Redesigning a minibinder against an XRE family transcriptional regulator

The binder covers a largely hydrophobic surface on an XRE family transcriptional regulator from Polyangium. A helix presents a methionine and a tyrosine, and the surrounding segments add a second tyrosine, a leucine, a few polar side chains and exposed backbone groups.

Target sequence, possibly one domain of the protein: MSEHDQDHDKTPDSLPPVLSTEQADRVRRALAPVVASRGLWQMADAIGYAPMYVQAFLRGQLACTLHFATCVAHALDVDLDALVRGGGP

Starting binder, 64 residues: SKERKVSMVIRVEHKGTQEEVERIIQRLLKMIPDERVDSVRAYLNSKGRWVVEIDLYEPEEENQ

Co-folded model of the target and the binder:
């Protein structure tokens, strides 16, 4: 009667095709200041997604697919695993 | 300041994956001028089907 909470949120060996709510939130936290600095349209172009898609994602209205997160990581020049886990060199 | 009102909602239901829904939204947004789009929402209903809603402003009204 003990370790259920510690093993409850085990992750698969690879990232799933749709990221968790917490992983999506980490992507939003990384992306939002860059969008504020460079502008929505410029960042959407760099990511390869429609501006209204990126805006909806930042507002929390759309989930974060693995493909979207990968494109964001590329546009920000960061490692995808570091982006979604919040701890990567 | 804007005086436009949302007058249409595009609603699509999709039985499939979030990645498929993402592609549907992208295709729809390519067909709609950015300035007509007020919001985009996607959510999973209780039967496991995706619902996409895109709120659109009225087309620019002309008397010409």
């Amino acid at each position: 009667m003990s370790e259920h909470d510690q093993d409850h949120d085990k992750t698969p060996d690879s990232l799933p095709p749709v990221l968790s709510t917490e992983q999506a939130d980490r992507v939003r936290r990384a992306l939002a200041p860059v969008v504020a600095s460079r502008g929505l349209w410029q960042m959407a172009d760099a990511i390869g997604y429609a501006p209204m898609y990126v805006q909806a994602f930042l507002r929390g209205q759309l989930a974060c697919t693995l493909h979207f997160a990968t494109c964001v990581a590329h546009a920000l020049d960061v490692d995808l695993d570091a982006l979604v886990r919040g701890g990567g060199p | 300041s804007k005086e436009r009102k949302v007058s249409m909602v595009i609603r699509v239901e999709h039985k499939g994956t979030q990645e498929e829904v993402e592609r549907i939204i992208q295709r729809l947004l390519k067909m709609i001028p950015d300035e007509r789009v007020d919001s985009v929402r996607a959510y999973l209903n209780s039967k496991g089907r995706w619902v996409v809603e895109i709120d659109l402003y009225e087309p620019e009204e002309e008397n010409q």

The binder's first helix supplies much of the interface. Its Gln18 and Glu22 sit by target Thr65, Ile25 and Leu29 rest on target Tyr53, and Gln26 reaches the backbone of target Ala50. Binder Val37, in a loop, and Val40, in the second strand, add nonpolar contacts. All structures and binding effects here are predictions from computer-built interfaces, not measurements. Each trial edits the running best, initially the starting binder, and is compared with it.

1. Gln26Arg with Leu44Arg is predicted to destabilize the complex greatly. Binder Gln26 lies against target Tyr49 and hydrogen-bonds to the Ala50 backbone, while binder Leu44, in the second strand, has no lasting contact. A long, charged arginine may fit that backbone site poorly, but the variant cannot be placed reliably, so its contacts are unknown. Both edits are dropped.

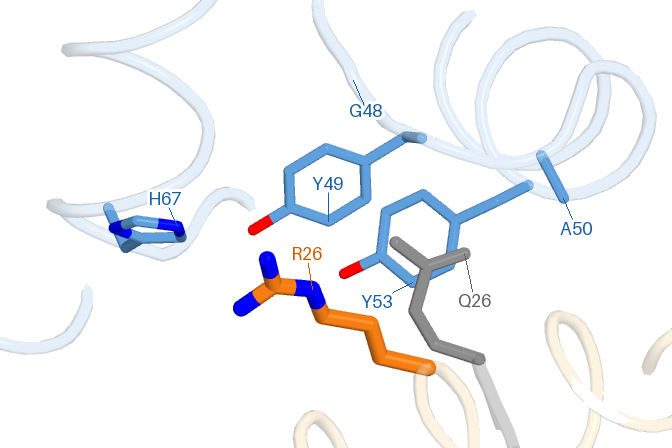
Gln26Arg near target Tyr49, Ala50 and Tyr53, with the old side chain gray, the new one orange and target residues blue. Dashes in these pictures mark polar contacts in a single prediction; a bond that most other predictions lack is treated as absent in the text.

2. With Glu22His, Gln26Ile and Val37Leu, the design is far less likely to bind, by the model. Binder Glu22 hydrogen-bonds to target Tyr49, Thr65 and His67, and binder Val37 touches target Met52. Isoleucine at 26 has no side-chain amide to offer the target backbone, which is one possible cost. No dependable arrangement emerges, and the running best stands.

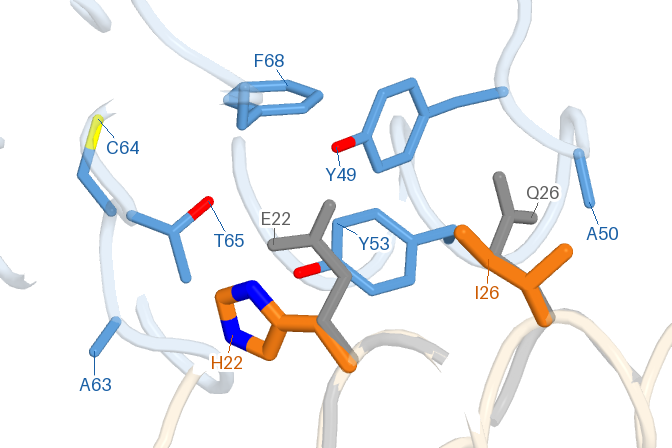
Glu22His and Gln26Ile, overlaid on the earlier pose, near target Tyr49, Tyr53 and Thr65.

3. Leu29Tyr and Ala42Asn are expected to reduce affinity sharply and are discarded. Binder Leu29 nestles among target Ala50, Met52 and Tyr53, while Ala42, on the binder's second strand, only grazes target Gln61 and Leu62. The new contacts are uncertain, but a rigid tyrosine ring may be too large for the space leucine fills.

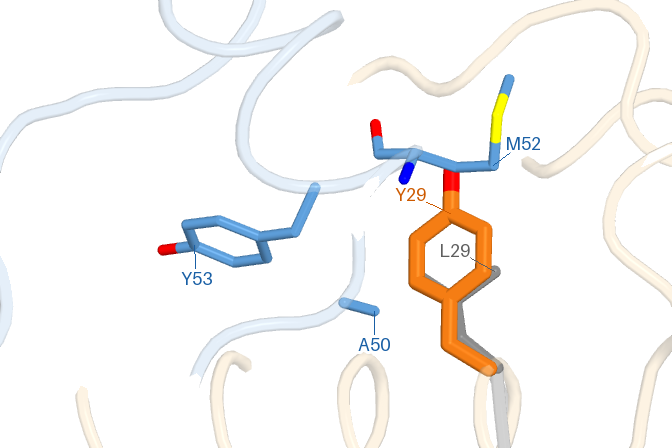
Leu29Tyr, superimposed on the earlier pose, with target Ala50, Met52 and Tyr53.

4. For Ile25Met with Ala42Val, the predicted effect is strongly negative. The first edit replaces a branched side chain on target Tyr53 with a flexible one, and the second enlarges a residue near target Leu62. Both preserve nonpolar character, and without a trustworthy pose the contacts do not explain the loss. Neither is kept.

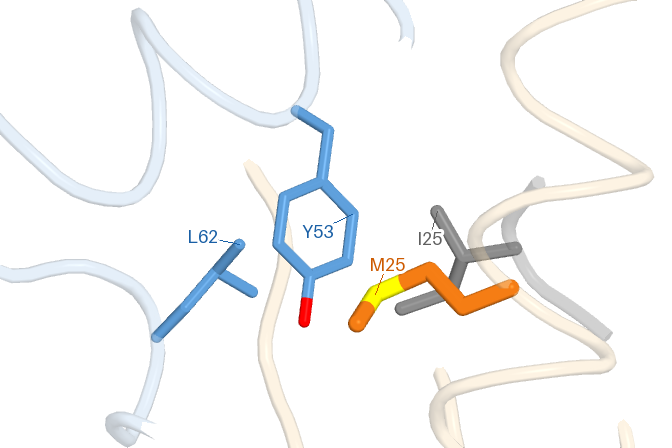
Ile25Met beside target Tyr53 and Leu62.

5. Glu19Arg, Ile25Arg and Leu29Pro are predicted to destabilize the complex severely. Binder Glu19 only brushes target Pro17, but Ile25 and Leu29 both cover target Tyr53. Arginine would bring charge into that nonpolar contact, and proline, lacking a backbone NH, could distort the binder's helix. The variant finds no clear placement and is set aside.

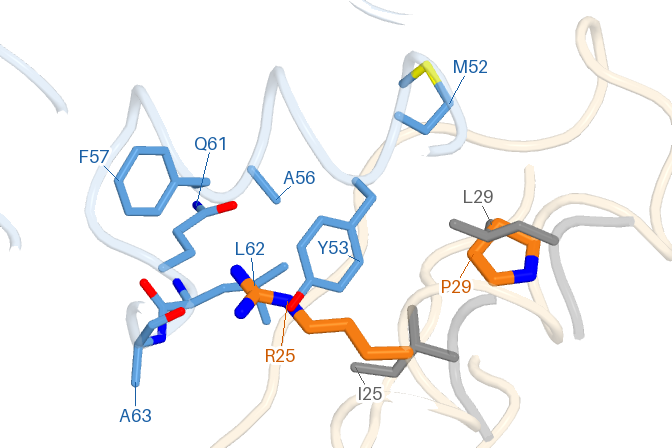
Leu29Pro and Ile25Arg, laid over the earlier pose, near target Met52, Tyr53 and Leu62.

6. Asp34Met plus Val40Gln makes the design much less likely to bind, by the model. Binder Asp34, in the loop, skims target Trp41, Pro51 and Met52, whereas binder Val40 sits on target Ala56 and Leu62. Those two side chains offer glutamine no hydrogen-bond partner, a plausible penalty, although the new geometry is unresolved. The edits are dropped.

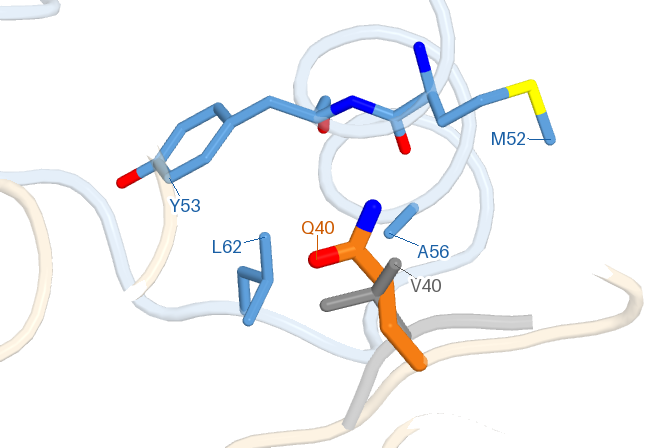
Val40Gln, overlaid on the earlier pose, with target Ala56 and Leu62.

7. Glu19Leu and Val37Ile are expected to reduce affinity. Binder Leu19 trades a faint contact with target Pro17 for packing against His67, and binder Ile37 meets target Met52 just as valine does. These contacts do not account for the decline, but they show that added nonpolar contact need not improve a prediction. The running best is unchanged.

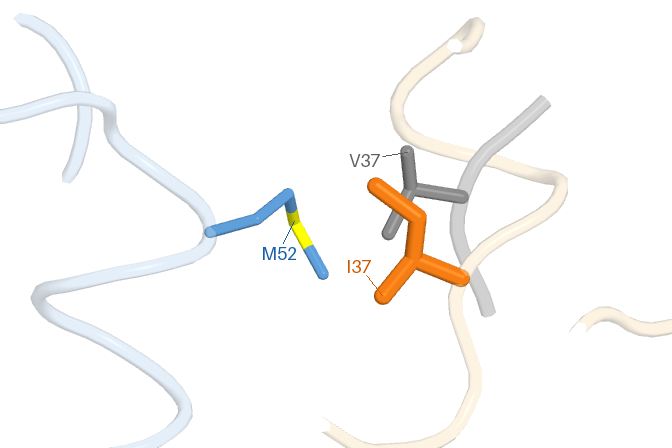
Val37Ile next to target Met52.

8. The predicted effect of Glu19Tyr, Val40His and Arg41His is negative and large. Binder Glu19 and Arg41 are peripheral, the latter just reaching target Gln61 and Leu62. Binder Val40 is more closely engaged, so a polar ring there may be the main problem. No reliable pose is available to confirm this, and none of the edits is retained.

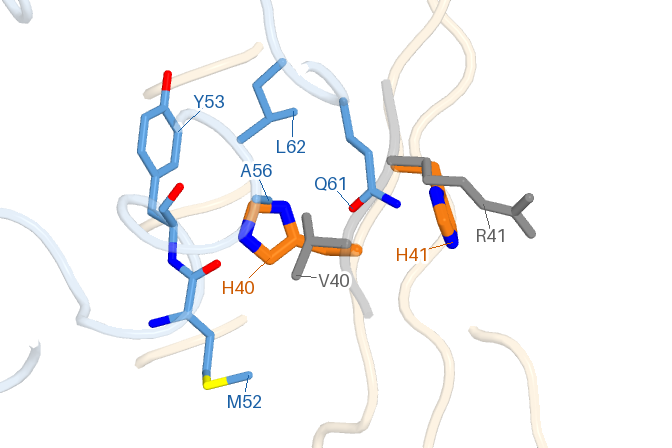
Val40His and Arg41His, superimposed on the earlier pose, near target Ala56, Gln61 and Leu62.

9. Together, Gln18Lys, Asp34Val and Val40Phe are predicted to destabilize the complex greatly and are discarded. Binder Gln18 rests on target Val18 and Thr65, where lysine would add a charge. Phenylalanine keeps position 40 hydrophobic but may crowd target Ala56 and Leu62. With the variant's placement uncertain, these possibilities cannot be separated.

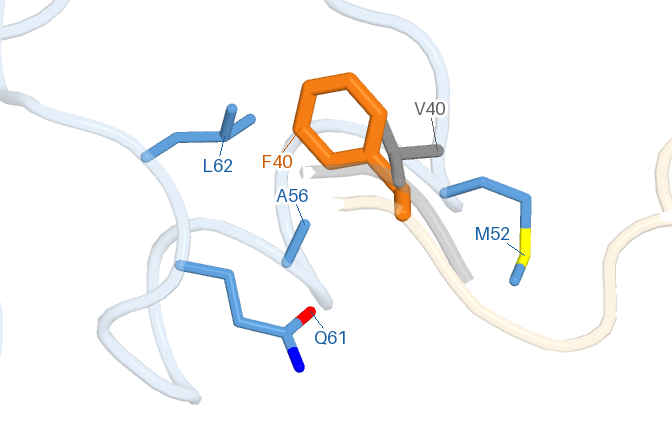
Val40Phe, laid over the earlier pose, with target Met52, Ala56 and Leu62.

10. A design carrying Gln26Ile, Val37Trp and Asp38Tyr is far less likely to bind, by the model. It gives up the amide that reaches the backbone of target Ala50 and adds large rings where binder Val37 meets target Met52 and binder Asp38 grazes target Arg59. Lost bonding and crowding could both contribute. It has no convincing pose and is not kept.

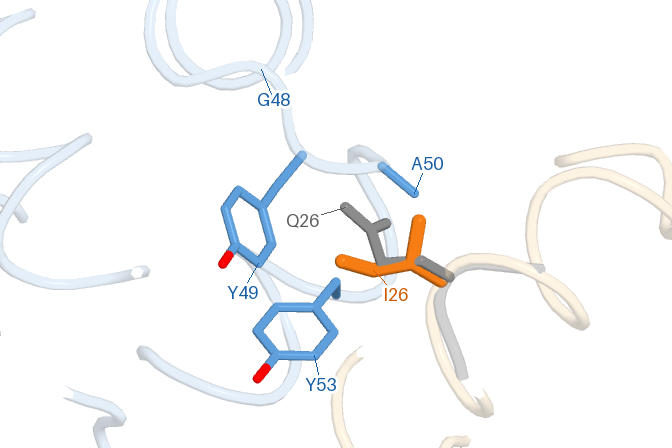
Gln26Ile, overlaid on the earlier pose, near target Gly48, Tyr49 and Ala50.

11. Glu22Phe, Gln26Trp and Val40Tyr are expected to reduce affinity steeply. Aromatic rings replace both binder side chains that hydrogen-bond to the target, as well as the small valine on target Ala56 and Leu62. The new interface is undetermined, but the outcome suggests that a surface bearing tyrosines does not automatically welcome more rings. The running best stays.

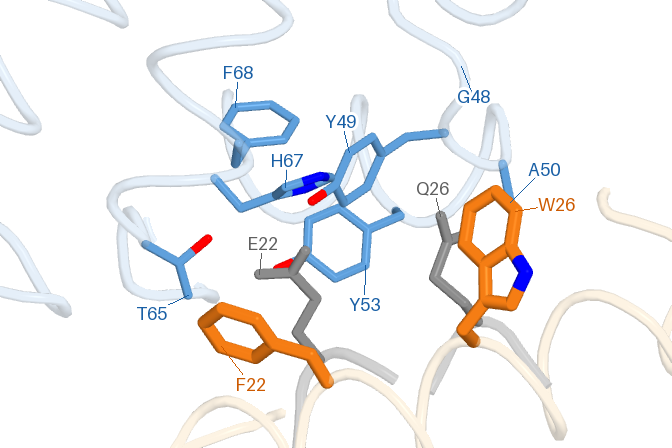
Glu22Phe and Gln26Trp, superimposed on the earlier pose, with target Tyr49, Tyr53 and His67.

12. Glu22Leu, Val37Ile and Val40Leu have a strongly negative predicted effect. Leucine cannot reproduce the hydrogen bonds from binder Glu22 to target Tyr49, Thr65 and His67, and each valine edit adds a carbon to an existing contact. The missing polar group is a reasonable suspect, though no firm pose supports that reading. All three are dropped.

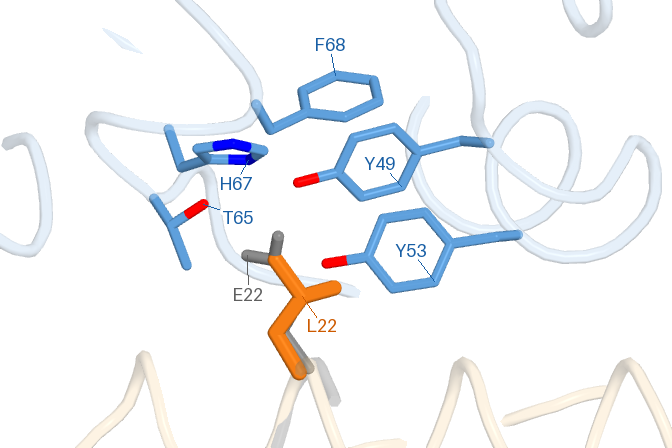
Glu22Leu, laid over the earlier pose, near target Tyr49, Thr65 and His67.

13. Glu22His with Arg23Phe is predicted to stabilize the complex, and this design becomes the running best. Binder His22 exchanges glutamate's hydrogen bonds for a bond to target Tyr53 and lies against Leu62, Ala63 and Thr65. Position 23 has no persistent contact before or after. Elsewhere, binder Gln18 leaves target Thr65, and binder Leu29 leaves target Ala50. Histidine may suit this site because its ring can both pack and hydrogen-bond. The same edit appears in trial 2, so its companions evidently matter.

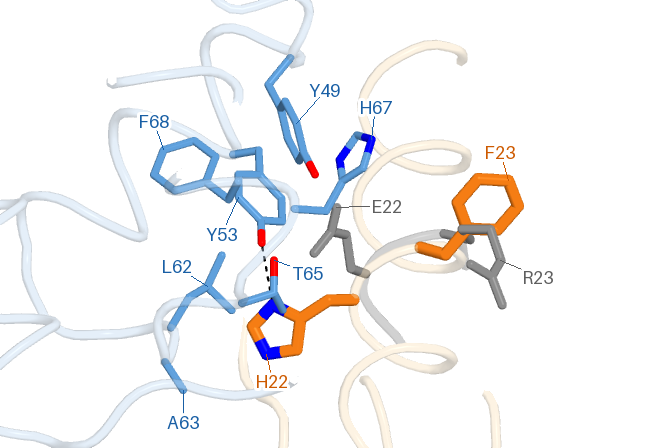
Glu22His and Arg23Phe with target Tyr53, Leu62, Ala63 and Thr65.

14. Gln26Asn, Asp38Glu and Ala42Ile are expected to enhance affinity and are carried forward. In the running best, binder Gln26 bonds to the backbones of target Gly48 and Ala50. The shorter Asn26 keeps the Ala50 bond and the packing on target Tyr49 and Tyr53. Binder Glu38, like aspartate, hardly reaches target Arg59. Binder Ile42 meets target Leu62, where alanine has no steady contact. That nonpolar contact may help, but no edit is tested alone.

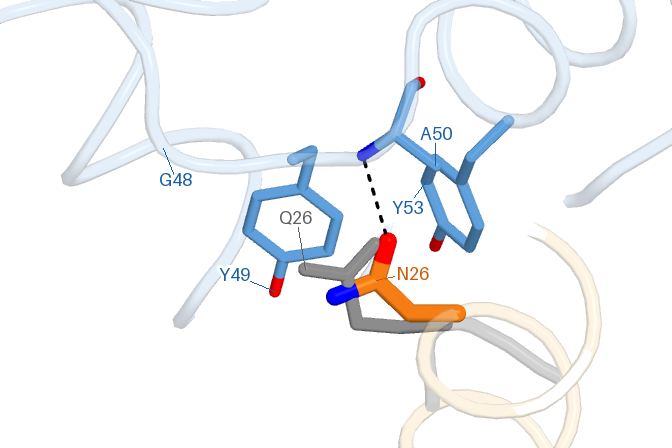
Gln26Asn beside target Gly48, Tyr49, Ala50 and Tyr53.

15. Asn26Met and Asp34Val leave the design much less likely to bind, by the model. Binder Met26 still covers target Tyr49 and Tyr53 but loses the bond to the Ala50 backbone. Binder Asp34 by now rests on target Pro51 and Met52, and valine adds Trp41 to these. Binder His22 also switches its hydrogen bond from target Tyr53 to the Ala63 backbone. The extra packing apparently cannot offset the altered polar contacts, and both edits are discarded.

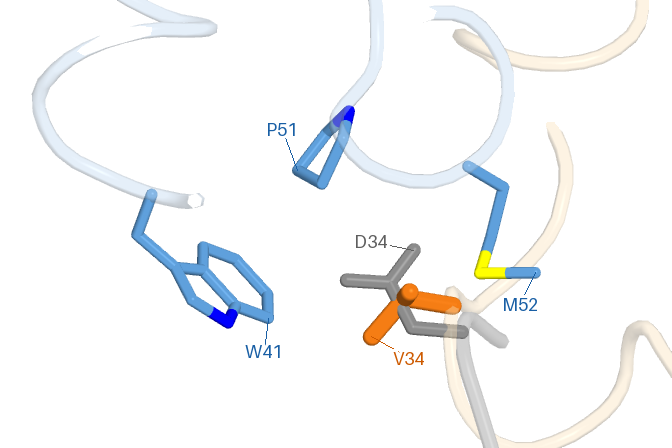
Asp34Val with target Trp41, Pro51 and Met52.

16. His22Asp, Asn26His and Glu38Asp are predicted to destabilize the complex severely. Aspartate at 22 removes the ring lying among target Tyr53, Leu62, Ala63 and Thr65, and histidine at 26 may not match the amide's geometry at target Ala50. Position 38 merely reverts at the interface's edge. Polarity alone seems insufficient, though the variant cannot be positioned with confidence. The running best stands.

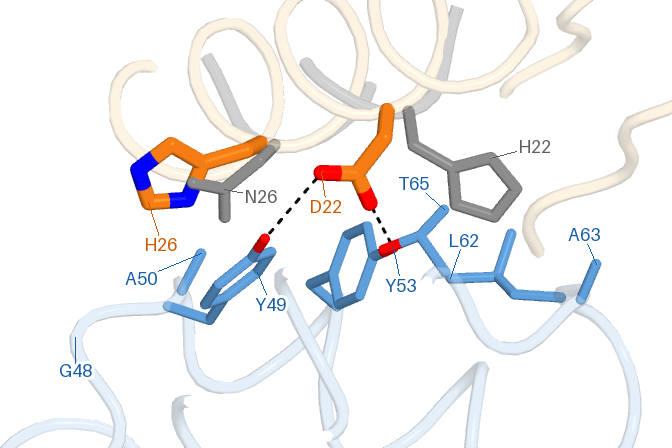
His22Asp and Asn26His near target Ala50, Tyr53, Leu62 and Thr65.

17. For Glu19Gln, Val21Ala and Ile25Leu, the predicted effect is positive, and all three are kept. Binder Gln19 maintains glutamate's contact with target Pro17, and position 21 stays off the interface. Binder Leu25 retains target Tyr53 and also reaches Leu62. Meanwhile binder Phe23 settles against target His67, and binder Val40 shifts from target Ala56 to Leu62. Leucine's different branching may improve the fit, although the credit belongs to the set.

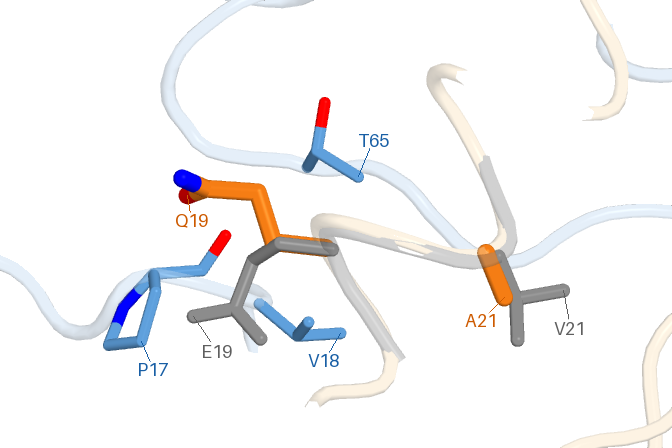
Glu19Gln and Val21Ala with target Pro17, Val18 and Thr65.

18. Phe23Asn, Lys30Met and Val40Glu are expected to reduce affinity greatly and are dropped. Asparagine removes the ring on target His67. Lys30, in the binder's first helix, bonds to the backbone of target Gly48 and lies along Tyr49 and Ala50, and methionine lacks its amino group. Glutamate puts a charge beside target Leu62. Each change could be costly, but the resulting contacts are unknown.

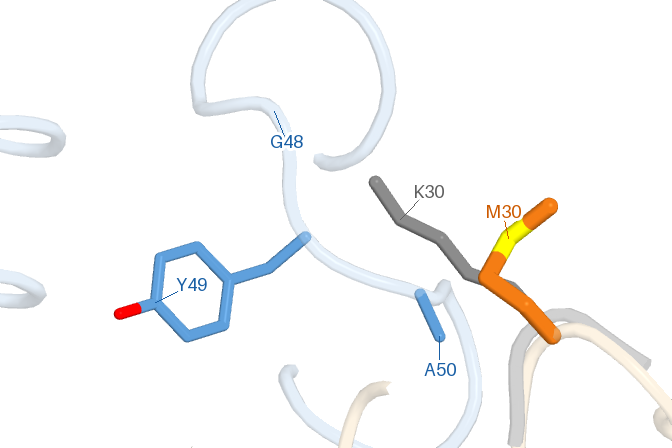
Lys30Met, overlaid on the earlier pose, near target Gly48, Tyr49 and Ala50.

The overall best is the design from trial 17, which carries Glu19Gln, Val21Ala, Glu22His, Arg23Phe, Ile25Leu, Gln26Asn, Asp38Glu and Ala42Ile. By the model, it is far more likely to bind than the starting design, and its interface is predicted with confidence.

Final sequence: SKERKVSMVIRVEHKGTQQEAHFILNRLLKMIPDERVESVRIYLNSKGRWVVEIDLYEPEEENQ

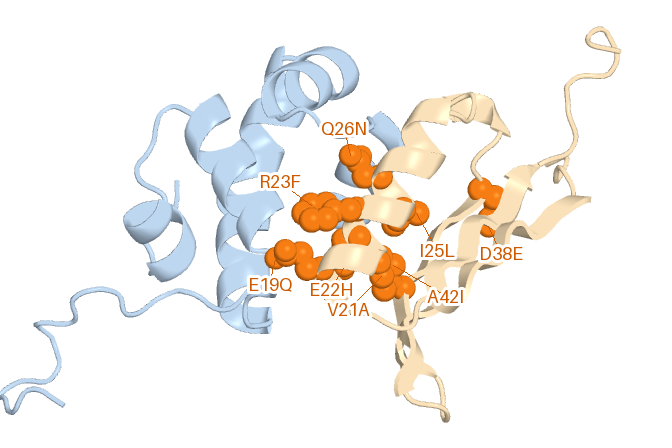
The whole final complex, with the target pale blue, the binder pale orange and side chains that differ from the start as orange spheres.

Against this target, the predictions favor a few well-placed hydrogen bonds from the binder's first helix, surrounded by moderately sized nonpolar side chains. The polar anchors are histidine at 22 for target Tyr53, an amide at 26 for the target's Ala50 backbone, and lysine at 30 for its Gly48 backbone. Binder leucines at 25 and 29, valines at 37 and 40, and isoleucine at 42 cover target Met52, Tyr53 and Leu62. At the edges, binder Gln18, Gln19, Phe23 and Asp34 meet target Val18, Pro17, His67 and Pro51, respectively.

The predictions disfavor designs that lose the amide at 26, make 22 purely hydrophobic, put tyrosine or proline at 29, enlarge Val37, or replace Val40 with something bulkier or polar. Because every trial combines edits, these preferences are inferred from recurring patterns, and they favor matching shape and preserving hydrogen bonds over simply adding hydrophobic bulk.